User: The target is a DUF1918 domain-containing protein from Streptomyces.

Target sequence: MSVNLVVLGKEGQTSEHEGEVVHFVDGKEGQFSYSIDAGALLVWKADPAAATRVEVAYAPHAWIKVSGTRKDS

Starting antibody Fv, with VH and VL each numbered sequentially: VH: EVQLVESGGGLVQPGGSLRLSCAASGFTSSDYWMHWVRQAPGKGLEWVAYINENMDVTSYADSVKGRFTISADTSKNTAYLQMNSLRAEDTAVYYCARNDYDDDEPGLRPYWGQGTLVTVSS VL: DIQMTQSPSSLSASVGDRVTITCRASQSIYDDLAWYQQKPGKAPKLLIYSADTLESGVPSRFSGSRSGTDFTLTISSLQPEDFATYYCQQLRITPFTFGQGTKVEIK

Modelled complex:
């Protein structure tokens, strides 16, 4: 399972269909999930050798749309 | 056995339009992305566009944005590329490709069609 | 956009040689990299996906590896049928860019 994002990656992009598409695909580095905290999008990585950690965070106005595996907690 | 079959290529004048089709068969995954990739004569591979299985996310290369539209008809297992305002530099073999997300095979595993030739010439 | 810098652009080698082709991503792409072989007039053929997973039916002389943002395709003992152009592709962020290709010529 994975997390798929549309983020505001380039200057002047404001449409939900015009953003940059980003894949976080589960693999050997671990499993990805997301959460939303006060409007910020947090992408989590569950590493087999380490604790689950935030891999990247997007400010409330930096991301447009997310789908995929939602983190529980 | 899985198969992707492109069709709809041909000769067209600059400013014209073509619609390419990519018919998929034999696939069992319900979580996938369809892509178009092109290769101009003697050149490398260029990613063109993609659409997800829910048909609510699309993305385009800057070189085709505003002129090409990717779409899908899931009842026919077919993706489409509507190409408008065609230019000589759009001349290429167009491949469709598909990446499945499968619980048994983590990561992306692309599948490719055979290609269809589009020639844009007076 | 993520740039994929592939090297070398071309090489000549003898049957039996060890051949190494590299791609460097301009930013992290995790393991989201595929390697393709393309022969003239044919569609690209998948060799390796997820950076180091060998596609079914591909000979074991092909292997892939990753170190950070540096990715390597290795042919351990070059065979006459390995004459082709090889491409990498990142599948992390649109546009899903390719390296410029490496043409492998057999001496």
């Amino acid at each position: 399972m994975s997390v798929n994002l549309v983020v505001l990656g380039k200057e002047g992009q404001t449409s939900e269909h015009e953003g940059e598409v980003v894949h976080f695909v589960d693999g050997k580095e671990g499993q990805f999930s997301y959460s939303i905290d006060a409007g910020a999008l947090l992408v989590w990585k569950a590493d087999p050798a380490a604790a689950t950690r935030v891999e990247v965070a997007y400010a409330p106005h930096a991301w447009i749309k997310v789908s995929g595996t939602r983190k529980d907690s | 056995e899985v198969q992707l079959v492109e069709s709809g290529g041909g000769l067209v004048q600059p400013g014209g339009s073509l619609r390419l089709s990519c018919a998929a068969s034999g696939f069992t995954s319900s979580d996938y992305w369809m892509h178009w990739v092109r290769q101009a004569p003697g050149k490398g591979l260029e990613w063109v566009a993609y659409i997800n299985e829910n048909m609510d996310v699309t993305s385009y290369a800057d070189s085709v944005k505003g002129r090409f539209t990717i779409s899908a008809d899931t009842s026919k297992n077919t993706a489409y590329l509507q190409m408008n305002s065609l230019r000589a530099e759009d001349t290429a073999v167009y491949y469709c490709a598909r990446n499945d997300y499968d619980d048994d095979e983590p990561g992306l595993r692309p599948y490719w069609g055979q290609g269809t030739l589009v020639t844009v010439s007076s | 956009d993520i740039q994929m810098t592939q090297s070398p652009s071309s090489l000549s080698a003898s049957v039996g040689d060890r051949v190494t082709i590299t791609c460097r991503a301009s930013q992290s792409i995790y393991d989201d990299l595929a390697w393709y072989q393309q022969k003239p007039g044919k569609a690209p053929k998948l060799l390796i996906y997820s950076a180091d997973t060998l596609e079914s039916g591909v000979p074991s002389r092909f292997s892939g590896s990753r170190s950070g943002t540096d990715f390597t395709l290795t042919i351990s003992s070059l065979q006459p049928e390995d004459f082709a152009t090889y491409y990498c592709q990142q599948l992390r962020i649109t546009p899903f860019t390719f390296g410029q290709g490496t043409k492998v010529e057999i001496k």

Model: All structures and statements about binding here come from computation, not from experiments.

User: What happens with VL tyrosine 30 to tryptophan, serine 50 to glycine and leucine 91 to phenylalanine?

Model: This mutant is less likely to bind, by the model, so the starting design remains the parent. VL Tyr30, in CDR-L1, lies against target Phe24 and Phe32 and hydrogen-bonds to Glu55, while VL Ser50 and Leu91 make little contact. The mutant cannot be placed with confidence, so its contacts offer no explanation.

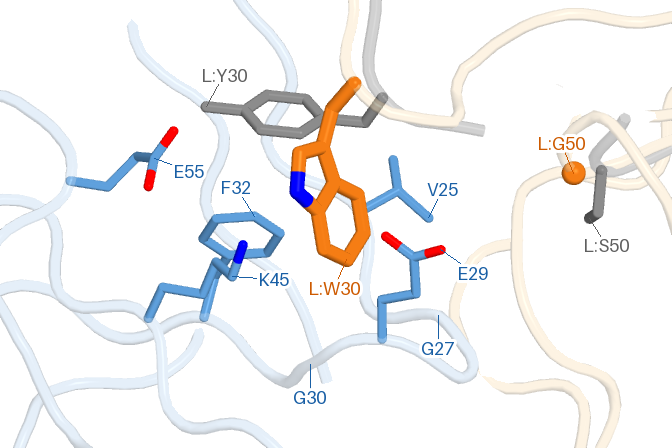
VL tyrosine 30 to tryptophan and serine 50 to glycine near target Glu29, Phe32 and Glu55, with old side chains gray, new ones orange and the target blue. These views use one predicted model apiece and draw its polar contacts as dashes; the text goes by what most predictions agree on, which may be fewer bonds.

User: And VL aspartate 32 to tyrosine?

Model: The model makes binding far more likely, and this becomes the parent. VL Asp32 touches only target Val25. Tyrosine rests against target His23, Phe24 and Val25 and hydrogen-bonds to the Val25 backbone. A large uncharged side chain probably suits this mostly nonpolar stretch of strand better than a carboxylate, which is costly to bury.

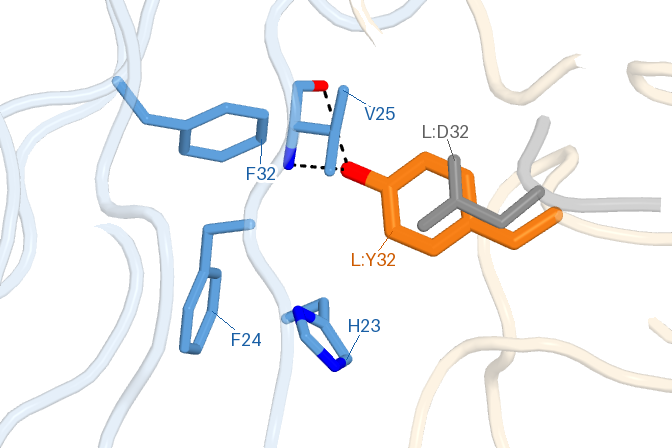
VL aspartate 32 to tyrosine beside target His23, Phe24 and Val25.

User: What about VH aspartate 56 to phenylalanine, with VL tyrosine 30 to isoleucine and aspartate 52 to serine?

Model: Predicted binding is far less likely. Two salt bridges disappear, from VH Asp56 to target Lys65 and from VL Asp52 to target Lys28, leaving hydrogen bonds in their place. VL Ile30 only grazes target Glu29, giving up the tyrosine's aromatic packing and its bond to Glu55. Any of these losses could contribute.

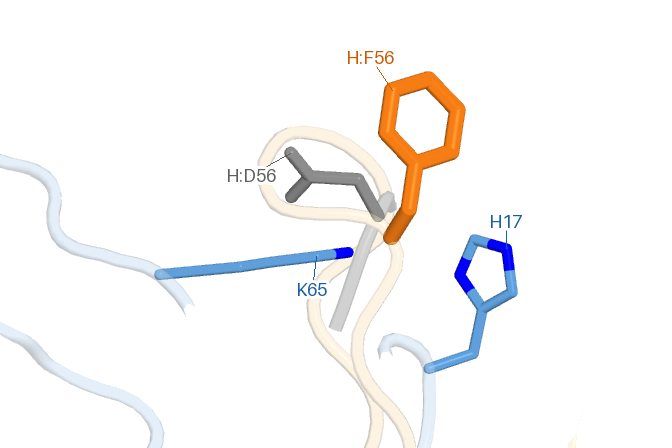
VH aspartate 56 to phenylalanine near target His17 and Lys65.

User: How does VH aspartate 56 to proline fare with VL arginine 92 to histidine?

Model: This mutant is more likely to bind, by the model, and takes over as the parent. In CDR-L3, VL His92 keeps the backbone pairing with target His23, adds another bond to that backbone and packs against Phe24. In CDR-H2, VH Pro56 trades the salt bridge with target Lys65 for a backbone hydrogen bond, and neighboring VH Met55 settles against target Asn4, Leu5 and Lys65. Either mutation could be responsible.

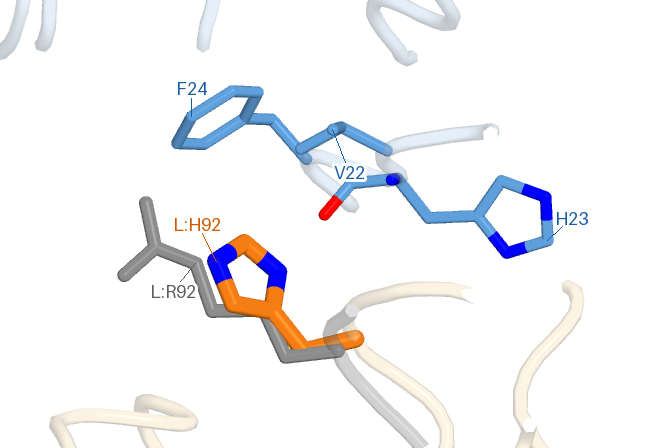
VL arginine 92 to histidine beside target Val22, His23 and Phe24.

User: What does VH glycine 107 to glutamate do?

Model: The predicted chance of binding is about the same, so the parent stays. This CDR-H3 glycine just brushes target Val25, and glutamate reaches Ser2, Val25 and Asp26 just as lightly. The position seems peripheral enough to tolerate a charge.

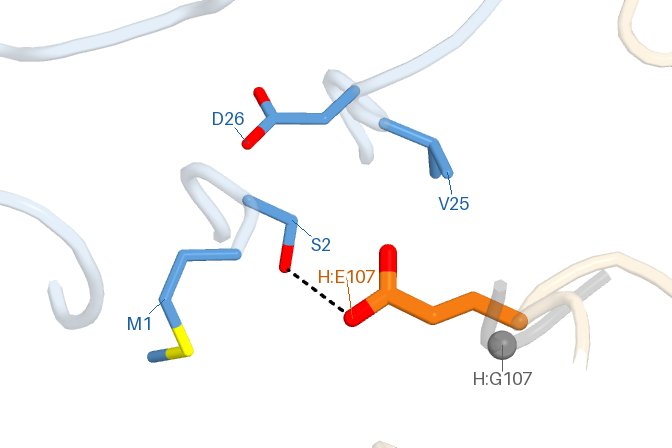
VH glycine 107 to glutamate near target Ser2, Val25 and Asp26.

User: And VL tyrosine 30 to asparagine with threonine 94 to leucine?

Model: By the model, the pair is far less likely to bind. VL Asn30 hardly reaches target Phe24, Phe32 or Glu55, and the hydrogen bond to Glu55 is gone. VL Leu94 keeps the backbone pairing and packing with target Val21, but lacks the hydroxyl for threonine's extra bond. Both losses plausibly matter.

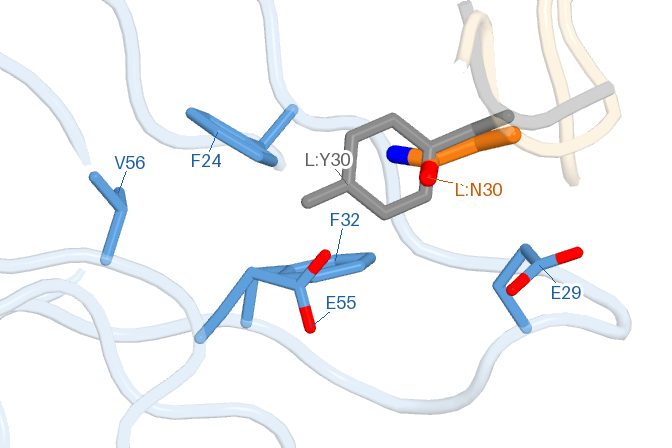
VL tyrosine 30 to asparagine near target Phe24, Phe32 and Glu55.

User: What about VH methionine 55 to alanine, with VL tyrosine 32 to alanine and histidine 92 to arginine?

Model: Binding becomes less likely in the model. VH Ala55 replaces methionine's packing with a backbone bond to target Lys65. VL Ala32 still touches target Val25 but loses the hydrogen bond and Phe24, and VH Tyr50 lets go of target His23. VL Arg92 reproduces the histidine's contacts, so the shortened side chains are the likelier cause.

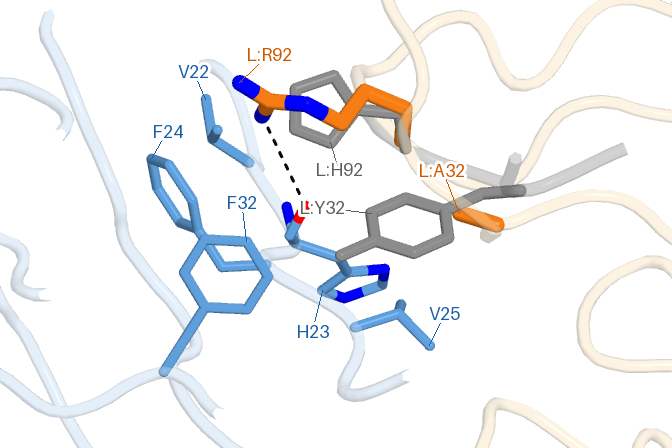
VL histidine 92 to arginine and tyrosine 32 to alanine beside target His23, Phe24 and Val25.

User: How about VH asparagine 52 to leucine with VL threonine 53 to tryptophan?

Model: The model finds this mutant about as likely to bind as the parent, which is kept. VH Leu52 touches target Asn4, where the asparagine has no stable contact. VL Trp53 packs against target Lys28 instead of hydrogen-bonding to it. Added packing may simply offset the lost bond.

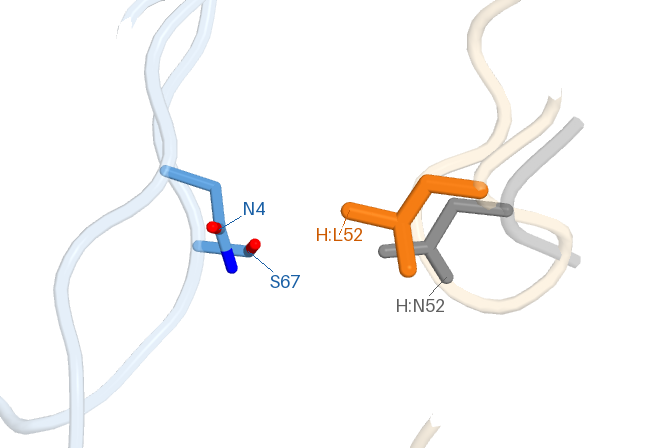
VH asparagine 52 to leucine near target Asn4 and Ser67.

User: And VL histidine 92 to phenylalanine?

Model: The modelled likelihood of binding hardly moves, and histidine stays. VL Phe92 keeps the backbone pairing with target His23 and lies against Val22, His23 and Phe24, but drops the second hydrogen bond. Either ring appears to serve here.

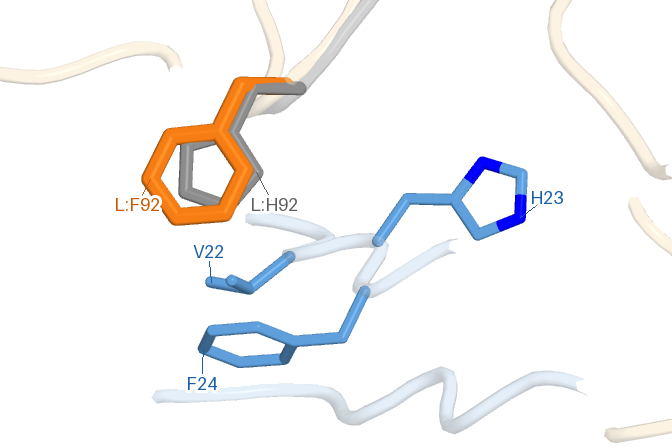
VL histidine 92 to phenylalanine beside target Val22, His23 and Phe24.

User: What comes of VH methionine 55 to isoleucine with VL aspartate 31 to arginine?

Model: Binding is predicted to be about equally likely, so neither is adopted. VH Ile55 holds target Asn4 and Lys65 but not Leu5. VL Arg31 removes a like-charge pairing with target Glu29, packing against it and making a backbone hydrogen bond. That looks favorable, yet the pair brings no net gain.

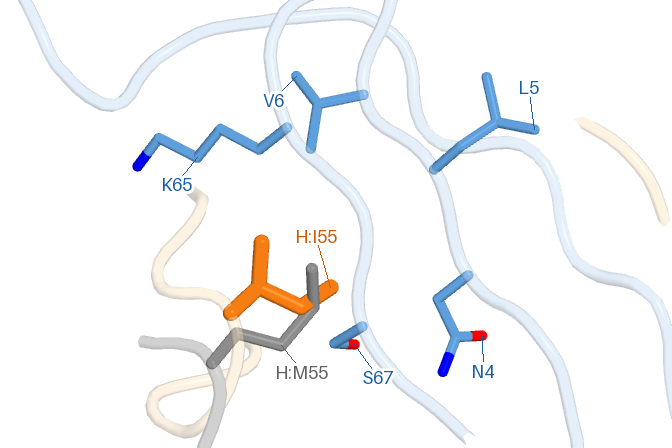
VH methionine 55 to isoleucine near target Asn4, Leu5 and Lys65.

User: What about VL tyrosine 32 to leucine with serine 50 to valine?

Model: The model sees no real change in the chance of binding, and the parent stands. VL Leu32 covers target His23 and Val25, without tyrosine's hydrogen bond or Phe24 contact. VL Val50 loses serine's backbone bond to target Lys28. This suggests that nonpolar bulk at VL 32 matters more than the hydroxyl.

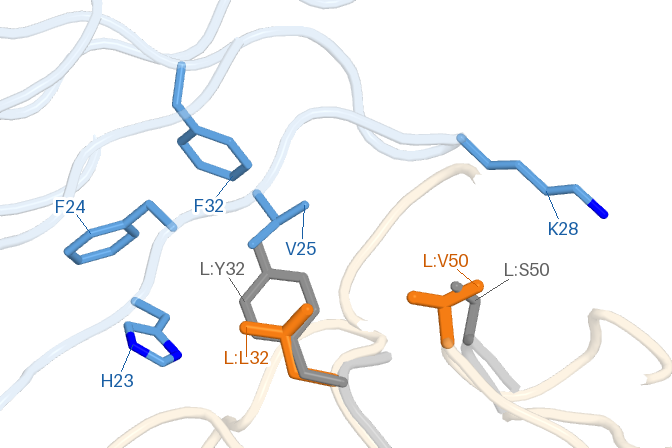
VL tyrosine 32 to leucine and serine 50 to valine near target His23, Val25 and Lys28.

User: And VL tyrosine 32 to lysine?

Model: With lysine, the design is less likely to bind, by the model. It still touches target Val25 and bonds to its backbone, but leaves Phe24. Since the leucine mutant also lacks that Phe24 contact, the more probable problem is a charge against a nonpolar patch.

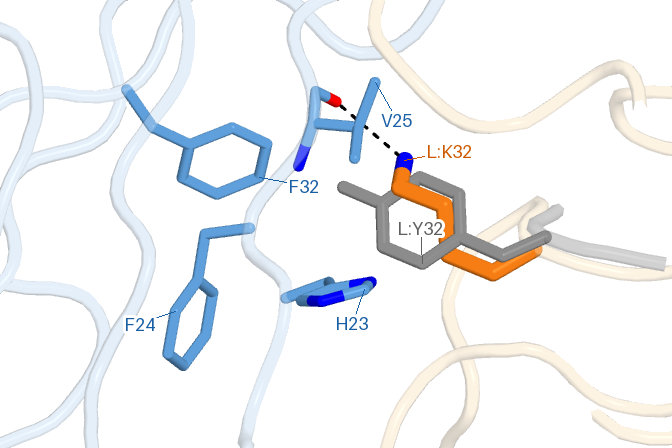
VL tyrosine 32 to lysine beside target His23, Phe24 and Val25.

User: What happens with VH glutamate 53 to lysine and methionine 55 to leucine, plus VL tyrosine 30 to serine?

Model: The predicted chance of binding falls. VH 53 makes no lasting contact with either charge, and VH Leu55 extends methionine's packing to target Val6, Val66 and Ser67. VL Ser30, however, loses all of tyrosine's contacts, including target Phe24 and Glu55, making it the main suspect.

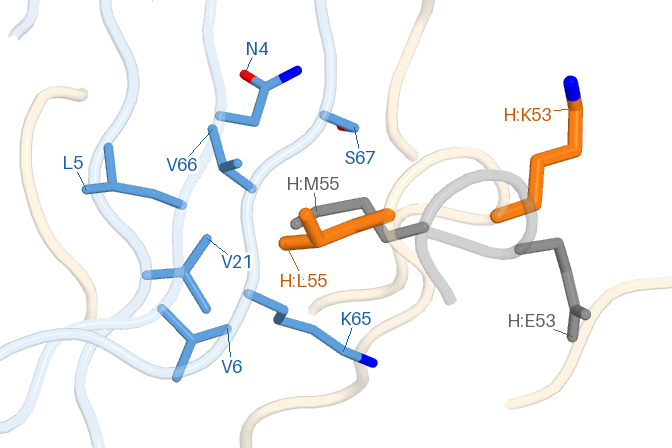
VH methionine 55 to leucine and glutamate 53 to lysine, with target Asn4, Val6 and Lys65.

User: How about VH leucine 108 to valine, with VL tyrosine 32 to arginine and phenylalanine 96 to valine?

Model: This combination is less likely to bind in the model. VH Val108 touches target Val25 as leucine does. VL Arg32 behaves like lysine, keeping the Val25 contacts but losing target Phe24, and VL Val96 no longer reaches target His23. Either the charge or the missing ring could be to blame.

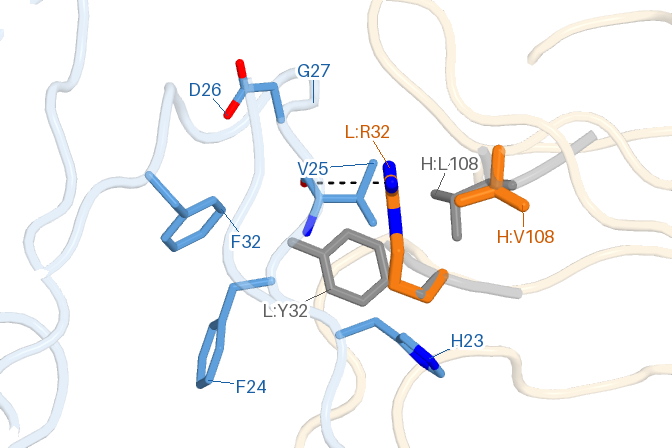
VL tyrosine 32 to arginine and VH leucine 108 to valine near target His23, Phe24 and Val25.

User: And VH asparagine 54 to aspartate?

Model: The model rates binding as no more or less likely, so the parent is unchanged. Neither side chain engages the target consistently, and small shifts elsewhere in CDR-H2 seem to count for little.

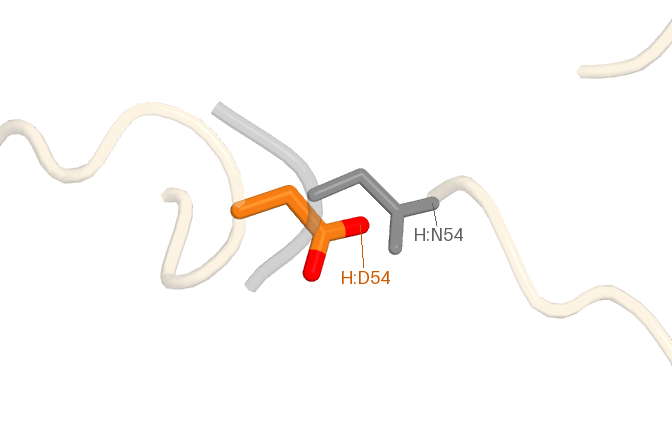
VH asparagine 54 to aspartate, with no target residue near enough to draw.

User: What about VH asparagine 99 to aspartate and tyrosine 101 to phenylalanine, with VL threonine 53 to asparagine?

Model: This mutant is more likely to bind, by the model, and becomes the parent. The mutated residues' contacts do not explain why. VH 99 stays clear of the target, VH Phe101 gives up tyrosine's packing and hydrogen bond with target Asn4, and VL Asn53 bonds to target Lys28 as threonine does. The benefit may be indirect, since VH Trp33 now packs against target Asn4 and Val21, and VH Met55 shifts from target Leu5 to Val6.

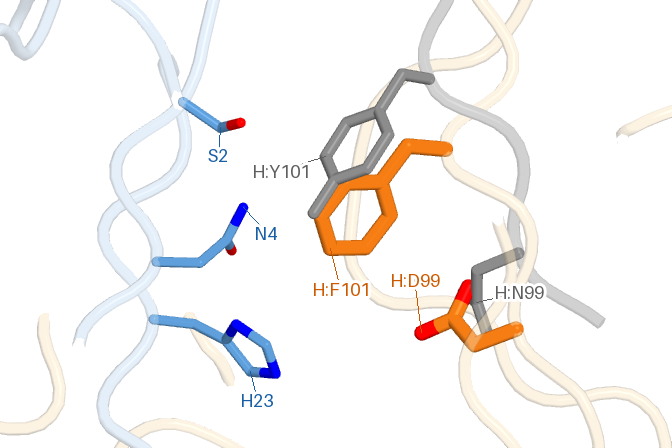
VH tyrosine 101 to phenylalanine and asparagine 99 to aspartate, with target Ser2, Asn4 and His23.

User: And VH methionine 55 to valine and proline 56 to aspartate, with VL histidine 92 to glutamine?

Model: Modelled binding is far less likely. VH Val55 has only a backbone bond to target Lys65, losing methionine's packing on Asn4, Val6, Lys65 and Val66. VL Gln92 keeps both bonds to target His23 but leaves Phe24. VH Asp56 regains the salt bridge with target Lys65, which apparently cannot make up for the lost packing.

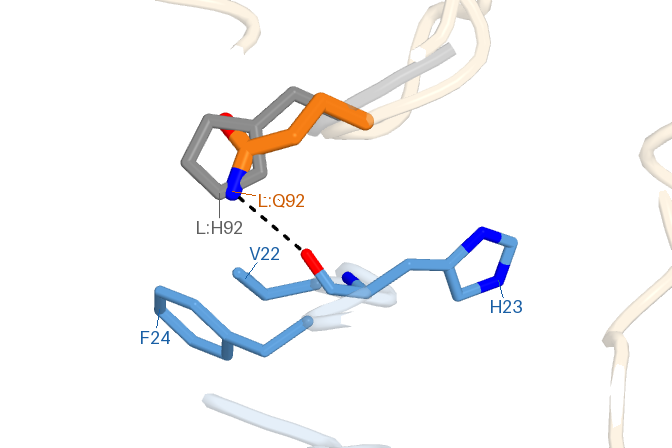
VL histidine 92 to glutamine beside target Val22, His23 and Phe24.

User: What does VL tyrosine 32 to lysine do in this parent?

Model: It again makes binding less likely, by the model, so tyrosine stays. Lysine retains the packing and hydrogen bond at target Val25 while losing Phe24. The repeat supports the inference that this site disfavors charge.

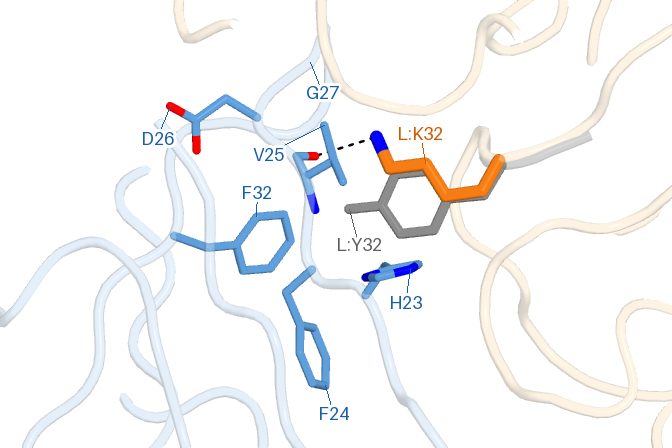
VL tyrosine 32 to lysine near target His23, Phe24 and Val25.

User: Which design is best overall?

Model: The current parent, which the model finds far more likely to bind than the start, with a confidently predicted interface. It carries VH Pro56, Asp99 and Phe101, and VL Tyr32, Asn53 and His92.

Its sequence: VH: EVQLVESGGGLVQPGGSLRLSCAASGFTSSDYWMHWVRQAPGKGLEWVAYINENMPVTSYADSVKGRFTISADTSKNTAYLQMNSLRAEDTAVYYCARDDFDDDEPGLRPYWGQGTLVTVSS VL: DIQMTQSPSSLSASVGDRVTITCRASQSIYDYLAWYQQKPGKAPKLLIYSADNLESGVPSRFSGSRSGTDFTLTISSLQPEDFATYYCQQLHITPFTFGQGTKVEIK

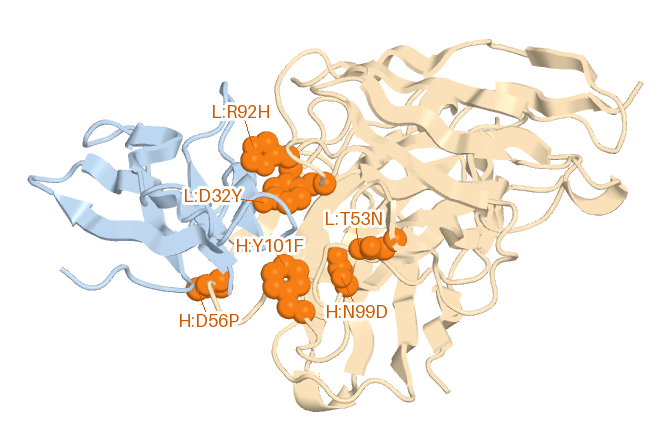
The final complex, with the target pale blue, the binder pale orange and side chains that differ from the start as orange spheres.

User: What does this target want from a binder?

Model: The predictions favor backbone pairing with the target strand from Val21 to Val25, plus nonpolar cover for its side chains. VL His92 and Thr94 pair with target His23 and Val21, while VH Trp33, Tyr50 and Leu108 and VL Phe96 surround target His23. A histidine or phenylalanine ring at VL 92 reaches target Phe24.

The clearest preference is for a large uncharged residue at VL 32, either tyrosine or, apparently, leucine. Tyrosine also looks best at VL 30, spanning target Phe24, Phe32 and Glu55. Every mutant replacing it fares worse, though each has other mutations too. VH 55 seems to need methionine or a similarly sized hydrophobic residue against target Asn4 and Lys65, with proline fitting well at VH 56. Salt bridges to target Lys10, Lys28 and Glu29 complete the modelled interface, though none is tested alone.

The predictions argue against charge at VL 32 and, less firmly, against shrinking VL 30, VL 32 or VH 55, or giving up packing for a salt bridge to target Lys65.